A phenylalanine juts from a helix of UPF0342 protein PRVXT_000759, from Proteinivoraceae, its greasy ring surrounded by charged and polar neighbours. This protein is the target for a 64-residue minibinder. Every structure and binding verdict here comes from computation rather than experiment.

Target sequence: MNVYDYAHKLVKAFKESDDYQQYKEVSEKIKSDSSSVKMLKDFRKKNFELQKLQMQGKEPSQEQMEQIQKLFETISLNKDIETFLMLEQRIGQTMSDIQKIIGDGIKLEFNPLEEEDASSQ

Starting binder: SESAKEEIEPVLDLILDVIDSGGEDDDEVLGELIFKLYFLLNEAVNNGEDDEEIKSFFPFFFRS

Each candidate makes substitutions in the incumbent, the best binder so far.

Does the I19L, F57I candidate hold the target as well as the start, where binder Ile19 meets target Arg44 and Lys45, and binder Phe57 meets target Gln54 and Met55? Yes, and predictions say even better, so both substitutions stay. Leu19 adds target Lys41, while Ile57 adds packing and a backbone hydrogen bond with target Gln51. Either could explain the gain.

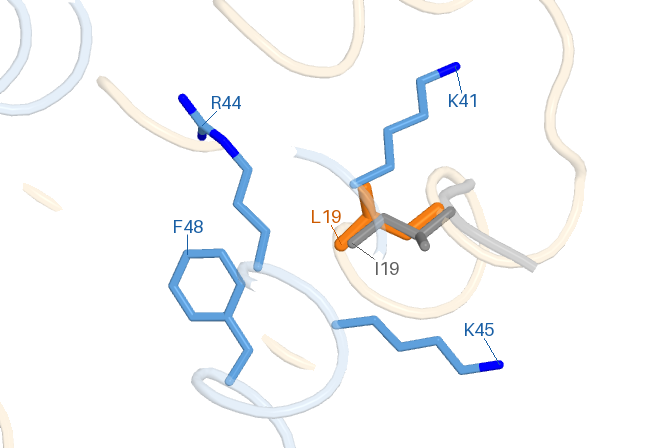
I19L beside target Lys41, Arg44, Lys45 and Phe48, with the old side chain gray, the new orange and the target blue. The close-ups each come from a single predicted structure, whose polar contacts are dashed; a bond that most other predictions lack is treated as absent in the text.

How does G22D fare, replacing a loop glycine that grazes target Lys41? About equally in the model, so the incumbent stands. Despite its complementary charge, Asp22 finds no lasting partner.

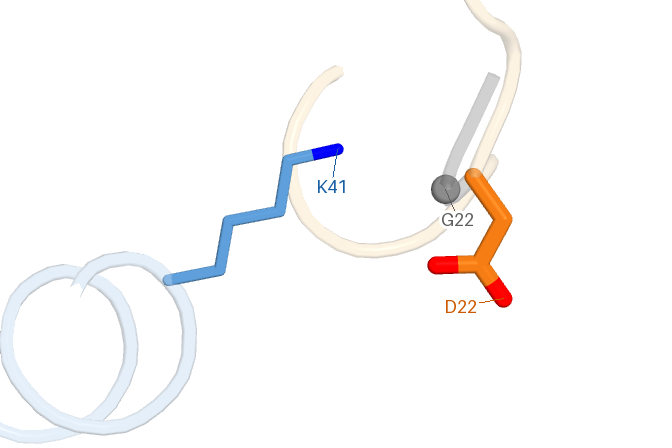
G22D near target Lys41.

Do L16R, G22K and I34V make the binder stick better? Leu16 lies against target Lys45, Phe48 and Glu49, Gly22 skims target Lys41, and Ile34 meets target Arg44 and Phe48. No, predicted binding is far worse, with no reliable docking arrangement. New positive charges may suit this lysine-rich surface poorly.

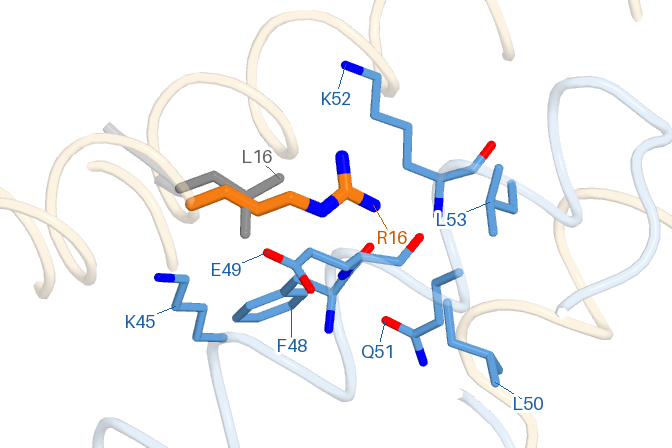
L16R overlaid on the earlier pose, near target Lys45, Phe48, Glu49 and Lys52.

Does the grip survive K5R and E53R, given that Lys5 rests on target Met55 and Glu53 has no stable contact? It is predicted to weaken. Arg5 keeps that methionine, Arg53 brushes it and target Gln54, and binder Phe58 loses it, which may be the cost.

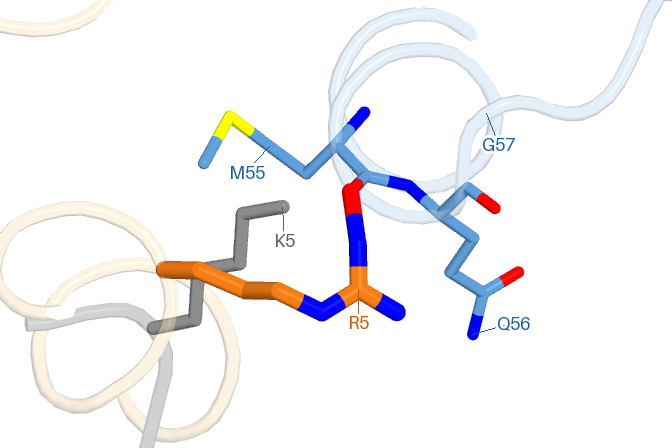
K5R beside target Met55, Gln56 and Gly57.

What comes of L37I and I57L, where Leu37 touches target Phe48 and Ile57 spans target Gln51, Gln54 and Met55? The candidate fares worse computationally. Ile37 disengages, and although Leu57 keeps the backbone hydrogen bond, both it and binder Phe58 lose target Met55. Branching seems to matter even at equal size.

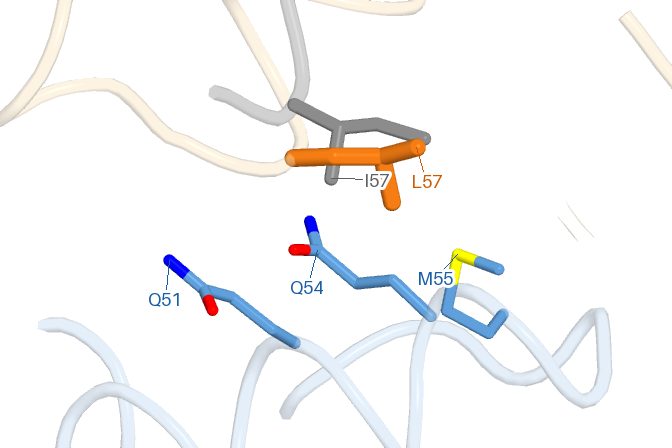
I57L beside target Gln51, Gln54 and Met55.

Is binding improved by L12W, L37I and F58H? Leu12 touches target Phe48 and Lys52, Leu37 shares that phenylalanine, and Phe58 meets target Gln51 and Met55. No, modelled binding falls sharply. Trp12 makes broader contact, but Ile37 and His58 sit idle, and binder Ile57 loses its hydrogen bond. One large ring apparently cannot offset the scattered losses.

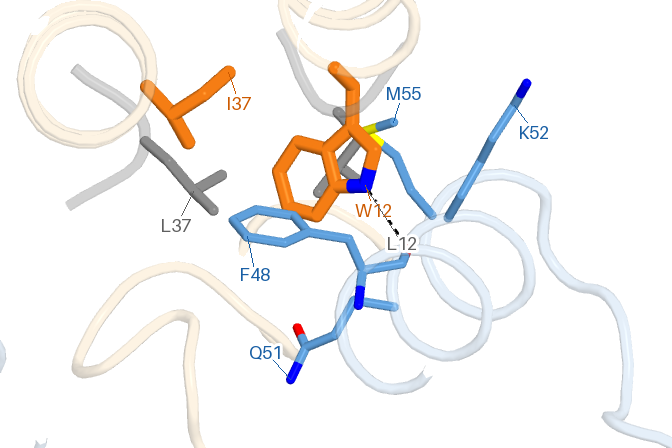
L12W and L37I around target Phe48, Gln51, Lys52 and Met55.

Does K5R alone, changing the lysine on target Met55, hold on as well? Yes, just as well by prediction, and the incumbent stays. Arg5 adds a hydrogen bond to that methionine's backbone without evident benefit. The earlier pair's setback therefore probably involves E53R, at least in that setting.

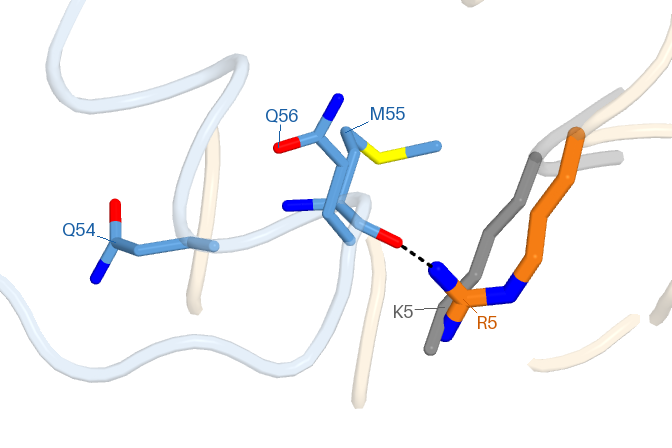
K5R near target Gln54, Met55 and Gln56.

How do I8T, D27S and F58Y compare with the incumbent? Ile8 touches target Met55, Asp27 forms a salt bridge with target Lys41, and Phe58 touches target Gln51 and Met55. They fare worse in the calculation. Thr8 and Tyr58 make only glancing contact and the bridge disappears, so lost packing and lost charge pairing are both suspects.

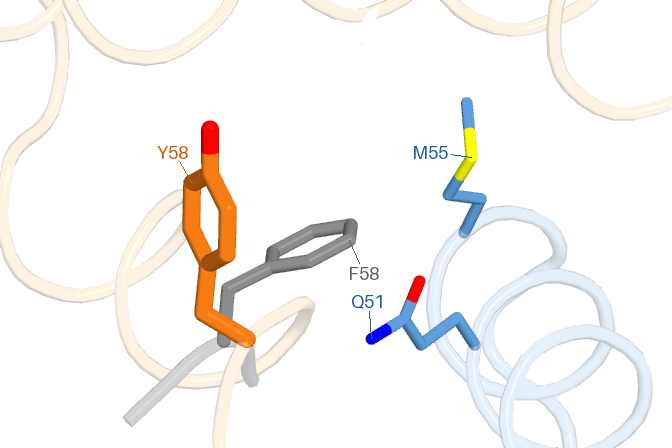
F58Y beside target Gln51 and Met55.

Would L16F, I57Y and F61D tighten binding? Leu16 and Phe61 both touch target Phe48, while Ile57 covers target Gln51, Gln54 and Met55. No, expected binding is much worse, and no trustworthy complex emerges. Crowding by larger rings, or a charge beside the target's phenylalanine, could be responsible.

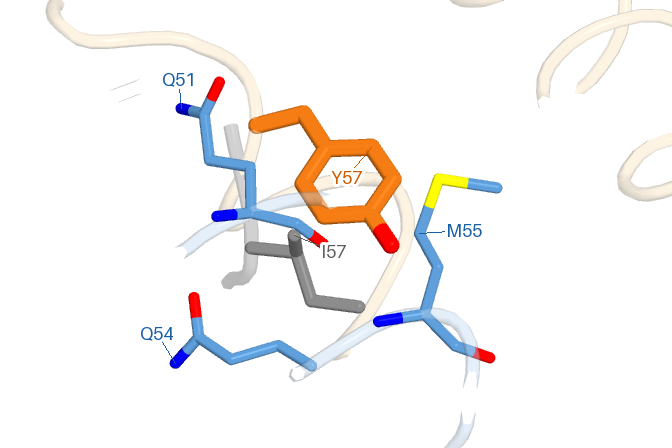
I57Y overlaid on the earlier pose, with target Gln51, Gln54 and Met55.

Does the binder hold as well with I15V, which trims an isoleucine on target Phe48? No, its predicted hold is weaker. Valine still reaches the ring, but nearby contacts shift, and binder Leu16 trades target Lys45 for Lys52. The missing carbon plausibly loosens the fit.

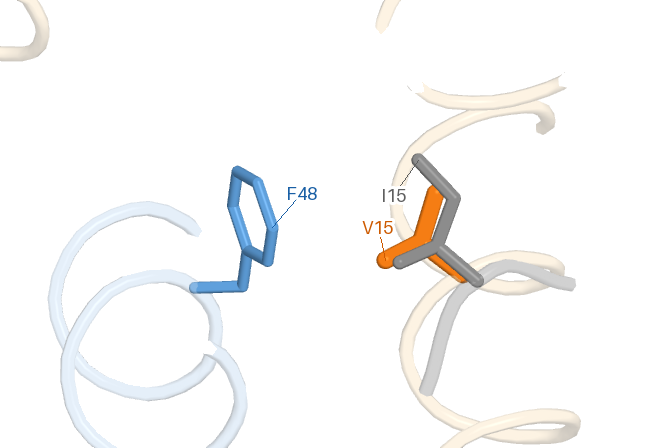
I15V against target Phe48.

How does the F35L, Y38R, E53R candidate fare? Phe35 touches target Ile91 and Met95, Tyr38 lies over target Gly92 and hydrogen-bonds to the backbone of target Gln89, and Glu53 is unengaged. It fares better in the model and becomes the incumbent. Leu35 keeps target Met95, Arg38 extends along target Gly92, Gln93 and Ser96, and Arg53 hydrogen-bonds to the backbone of target Gln54 and Met55. The arginines' reach may help, though no substitution is isolated and E53R also appears in an earlier setback.

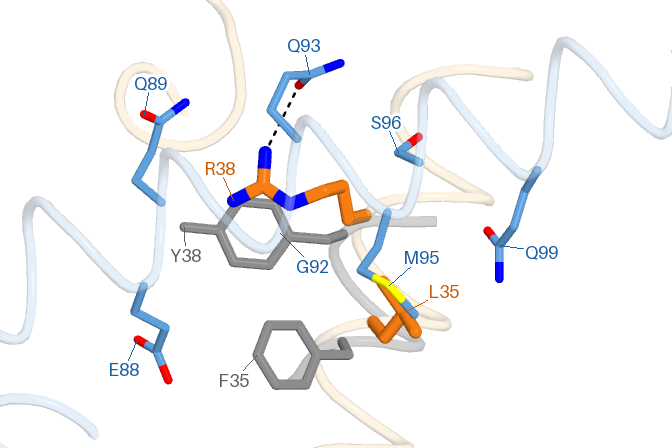
Y38R and F35L along target Gln89, Gly92, Gln93, Met95 and Ser96.

Does R63P, replacing a tail arginine that just reaches target Gln89, make the binder stick better? Yes, predicted binding improves, and the substitution is kept. Pro63 settles against that glutamine, perhaps because its ring stiffens the tail.

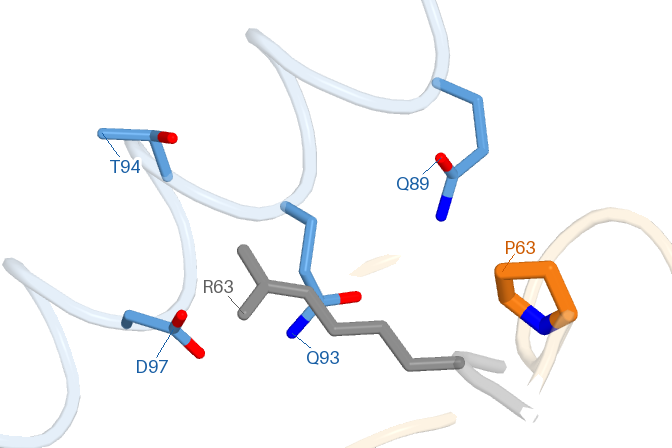
R63P near target Gln89, Gln93, Thr94 and Asp97.

Is the hold preserved with S1Y, D20E and R38Q? Ser1 is free, Asp20 pairs with target Lys45, and Arg38 now covers target Gln89, Gly92 and Ser96. No, the computed hold is far weaker. Tyr1 and Gln38 both find hydrogen bonds, but binder Glu9 loses its bond to target Gln56, and binder Arg53 its bond to target Gln54. Glu20 keeps the salt bridge yet approaches target Glu49, possibly adding repulsion.

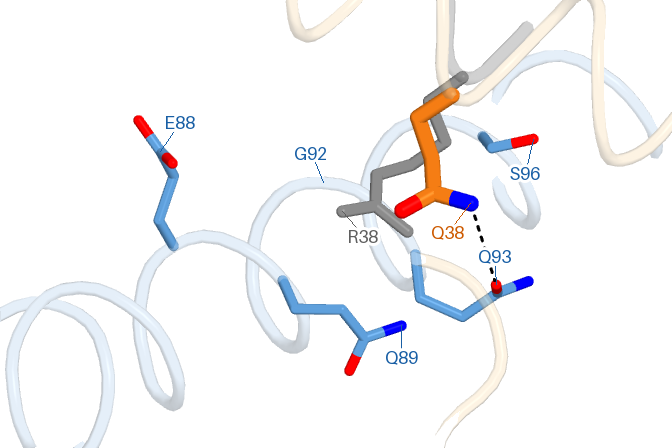
R38Q beside target Gln89, Gly92, Gln93 and Ser96.

What about N46E, at an asparagine in faint contact with target Lys100? It is predicted to fare about equally and is set aside. Glu46 forms a salt bridge with the lysine, but nearby target Asp104 may cancel the benefit.

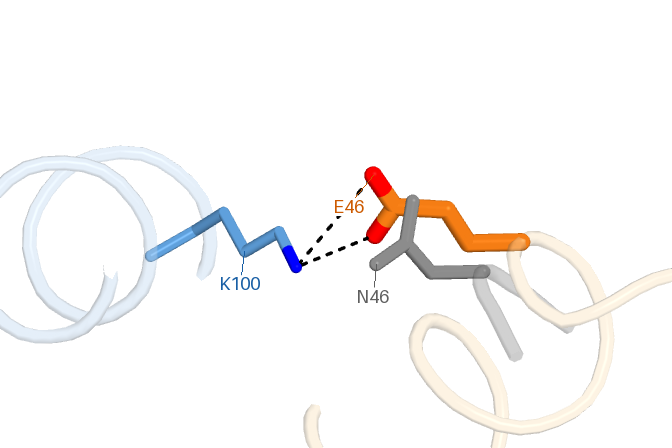
N46E beside target Lys100.

Do I15A, L16F and L35Y strengthen binding, when Ile15 and Leu16 both touch target Phe48, and Leu35 meets target Gly92 and Met95? No, predicted binding drops steeply, and the binder cannot be placed with confidence. Every candidate replacing Leu16 ends this way, suggesting a snug site, although that change never comes alone.

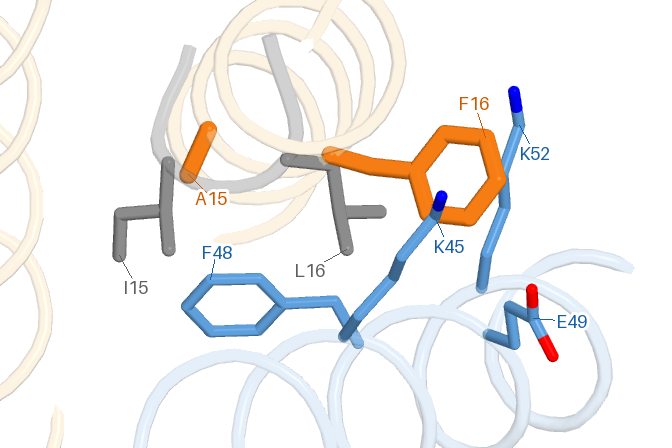
L16F and I15A overlaid on the earlier pose, with target Lys45, Phe48, Glu49 and Lys52.

Does the E9V, R38Y, N46E candidate hold on as well? Glu9 touches target Lys52 and hydrogen-bonds to target Gln56, Arg38 covers target Gln89, Gly92 and Ser96, and Asn46 grazes target Lys100. Yes, about as well in the model, leaving the incumbent in place. Val9 loses target Gln56 and Tyr38 loses target Ser96, while Glu46 makes its salt bridge. Gains and losses may balance.

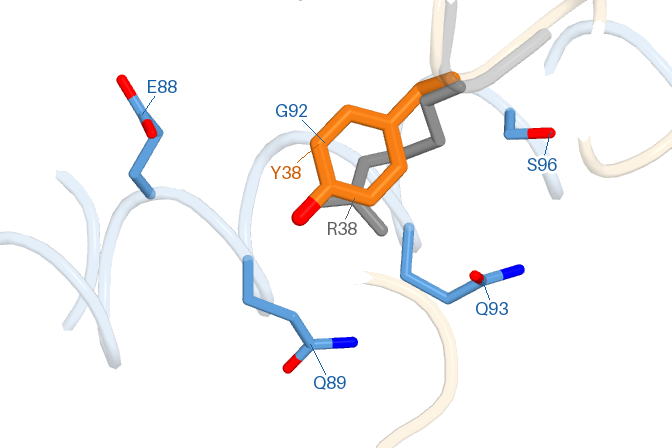
R38Y among target Glu88, Gln89, Gly92, Gln93 and Ser96.

How do G22D, N46E and F60Q fare together? Gly22 and Asn46 skim target Lys41 and Lys100 respectively, and Phe60 rests on target Leu85 and Gln89. They fare better by prediction, and all are carried forward. Asp22 stays peripheral, Glu46 pairs with its lysine, Gln60 hydrogen-bonds to target Gln51, and binder Ser21 gains a backbone hydrogen bond with target Lys41. G22D and N46E change little on their own, which points to F60Q or to the combination.

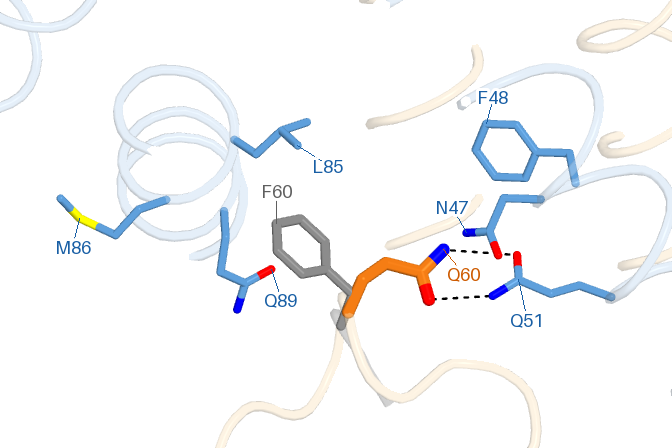
F60Q with target Phe48, Gln51, Leu85 and Gln89.

Can L12I, I15A and R53K improve binding? Leu12 and Ile15 touch target Phe48, the leucine also meets target Lys52, and Arg53 bonds to the backbone of target Gln54 and Met55. No, modelled binding worsens. Ile12 and Ala15 still reach the ring, but Ile12 loses the lysine, Lys53 lacks the backbone bonds, and binder Glu9 lets go of target Lys52 and Gln56. Thinner packing and lost hydrogen bonds may both contribute.

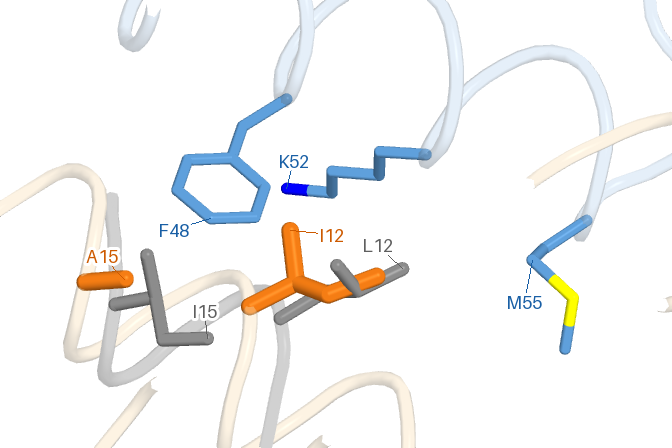
L12I and I15A near target Phe48, Lys52 and Met55.

The best design overall carries I19L, G22D, F35L, Y38R, N46E, E53R, F57I, F60Q and R63P. It is predicted to bind far better than the start, with a confidently modelled interface.

Final binder: SESAKEEIEPVLDLILDVLDSDGEDDDEVLGELILKLRFLLNEAVENGEDDERIKSIFPQFFPS

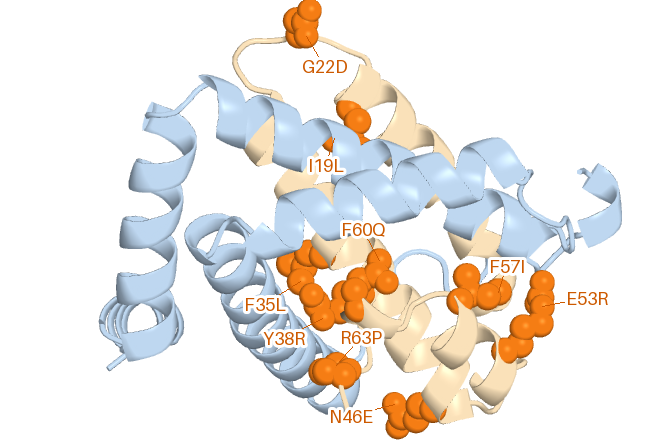
The final complex, with the target pale blue, the binder pale orange and side chains that differ from the start as orange spheres.

So what does this target want? The predictions favor a close hydrophobic fit around target Phe48, supplied by binder Leu12, Ile15, Leu16, Ile34, Leu37 and Phe61. Binder Ile8, Ile57 and Phe58 form a second nonpolar patch on target Met55. Farther out, the best design sets Leu19 against target Arg44 and Lys45, Leu35 on target Met95, and a long side chain, Arg38, over target Gly92. Binder Pro63, against target Gln89, is the only predicted gain traced to a single substitution.

Around those patches, the favored design has matched polar partners. Binder Asp13, Asp20 and Glu46 pair with target Lys52, Lys45 and Lys100 respectively. Binder Glu9 and Gln60 hydrogen-bond to target Gln56 and Gln51, and binder Arg53 reaches the target's backbone.

The predictions discourage shortening binder Ile15. Less directly, since these changes come in groups, they argue against bulk or charge at binder position 16, different branching at 12 and 37, and polar replacements at 8 and 58. They favor keeping that packing intact over adding a lone hydrogen bond or salt bridge at the rim.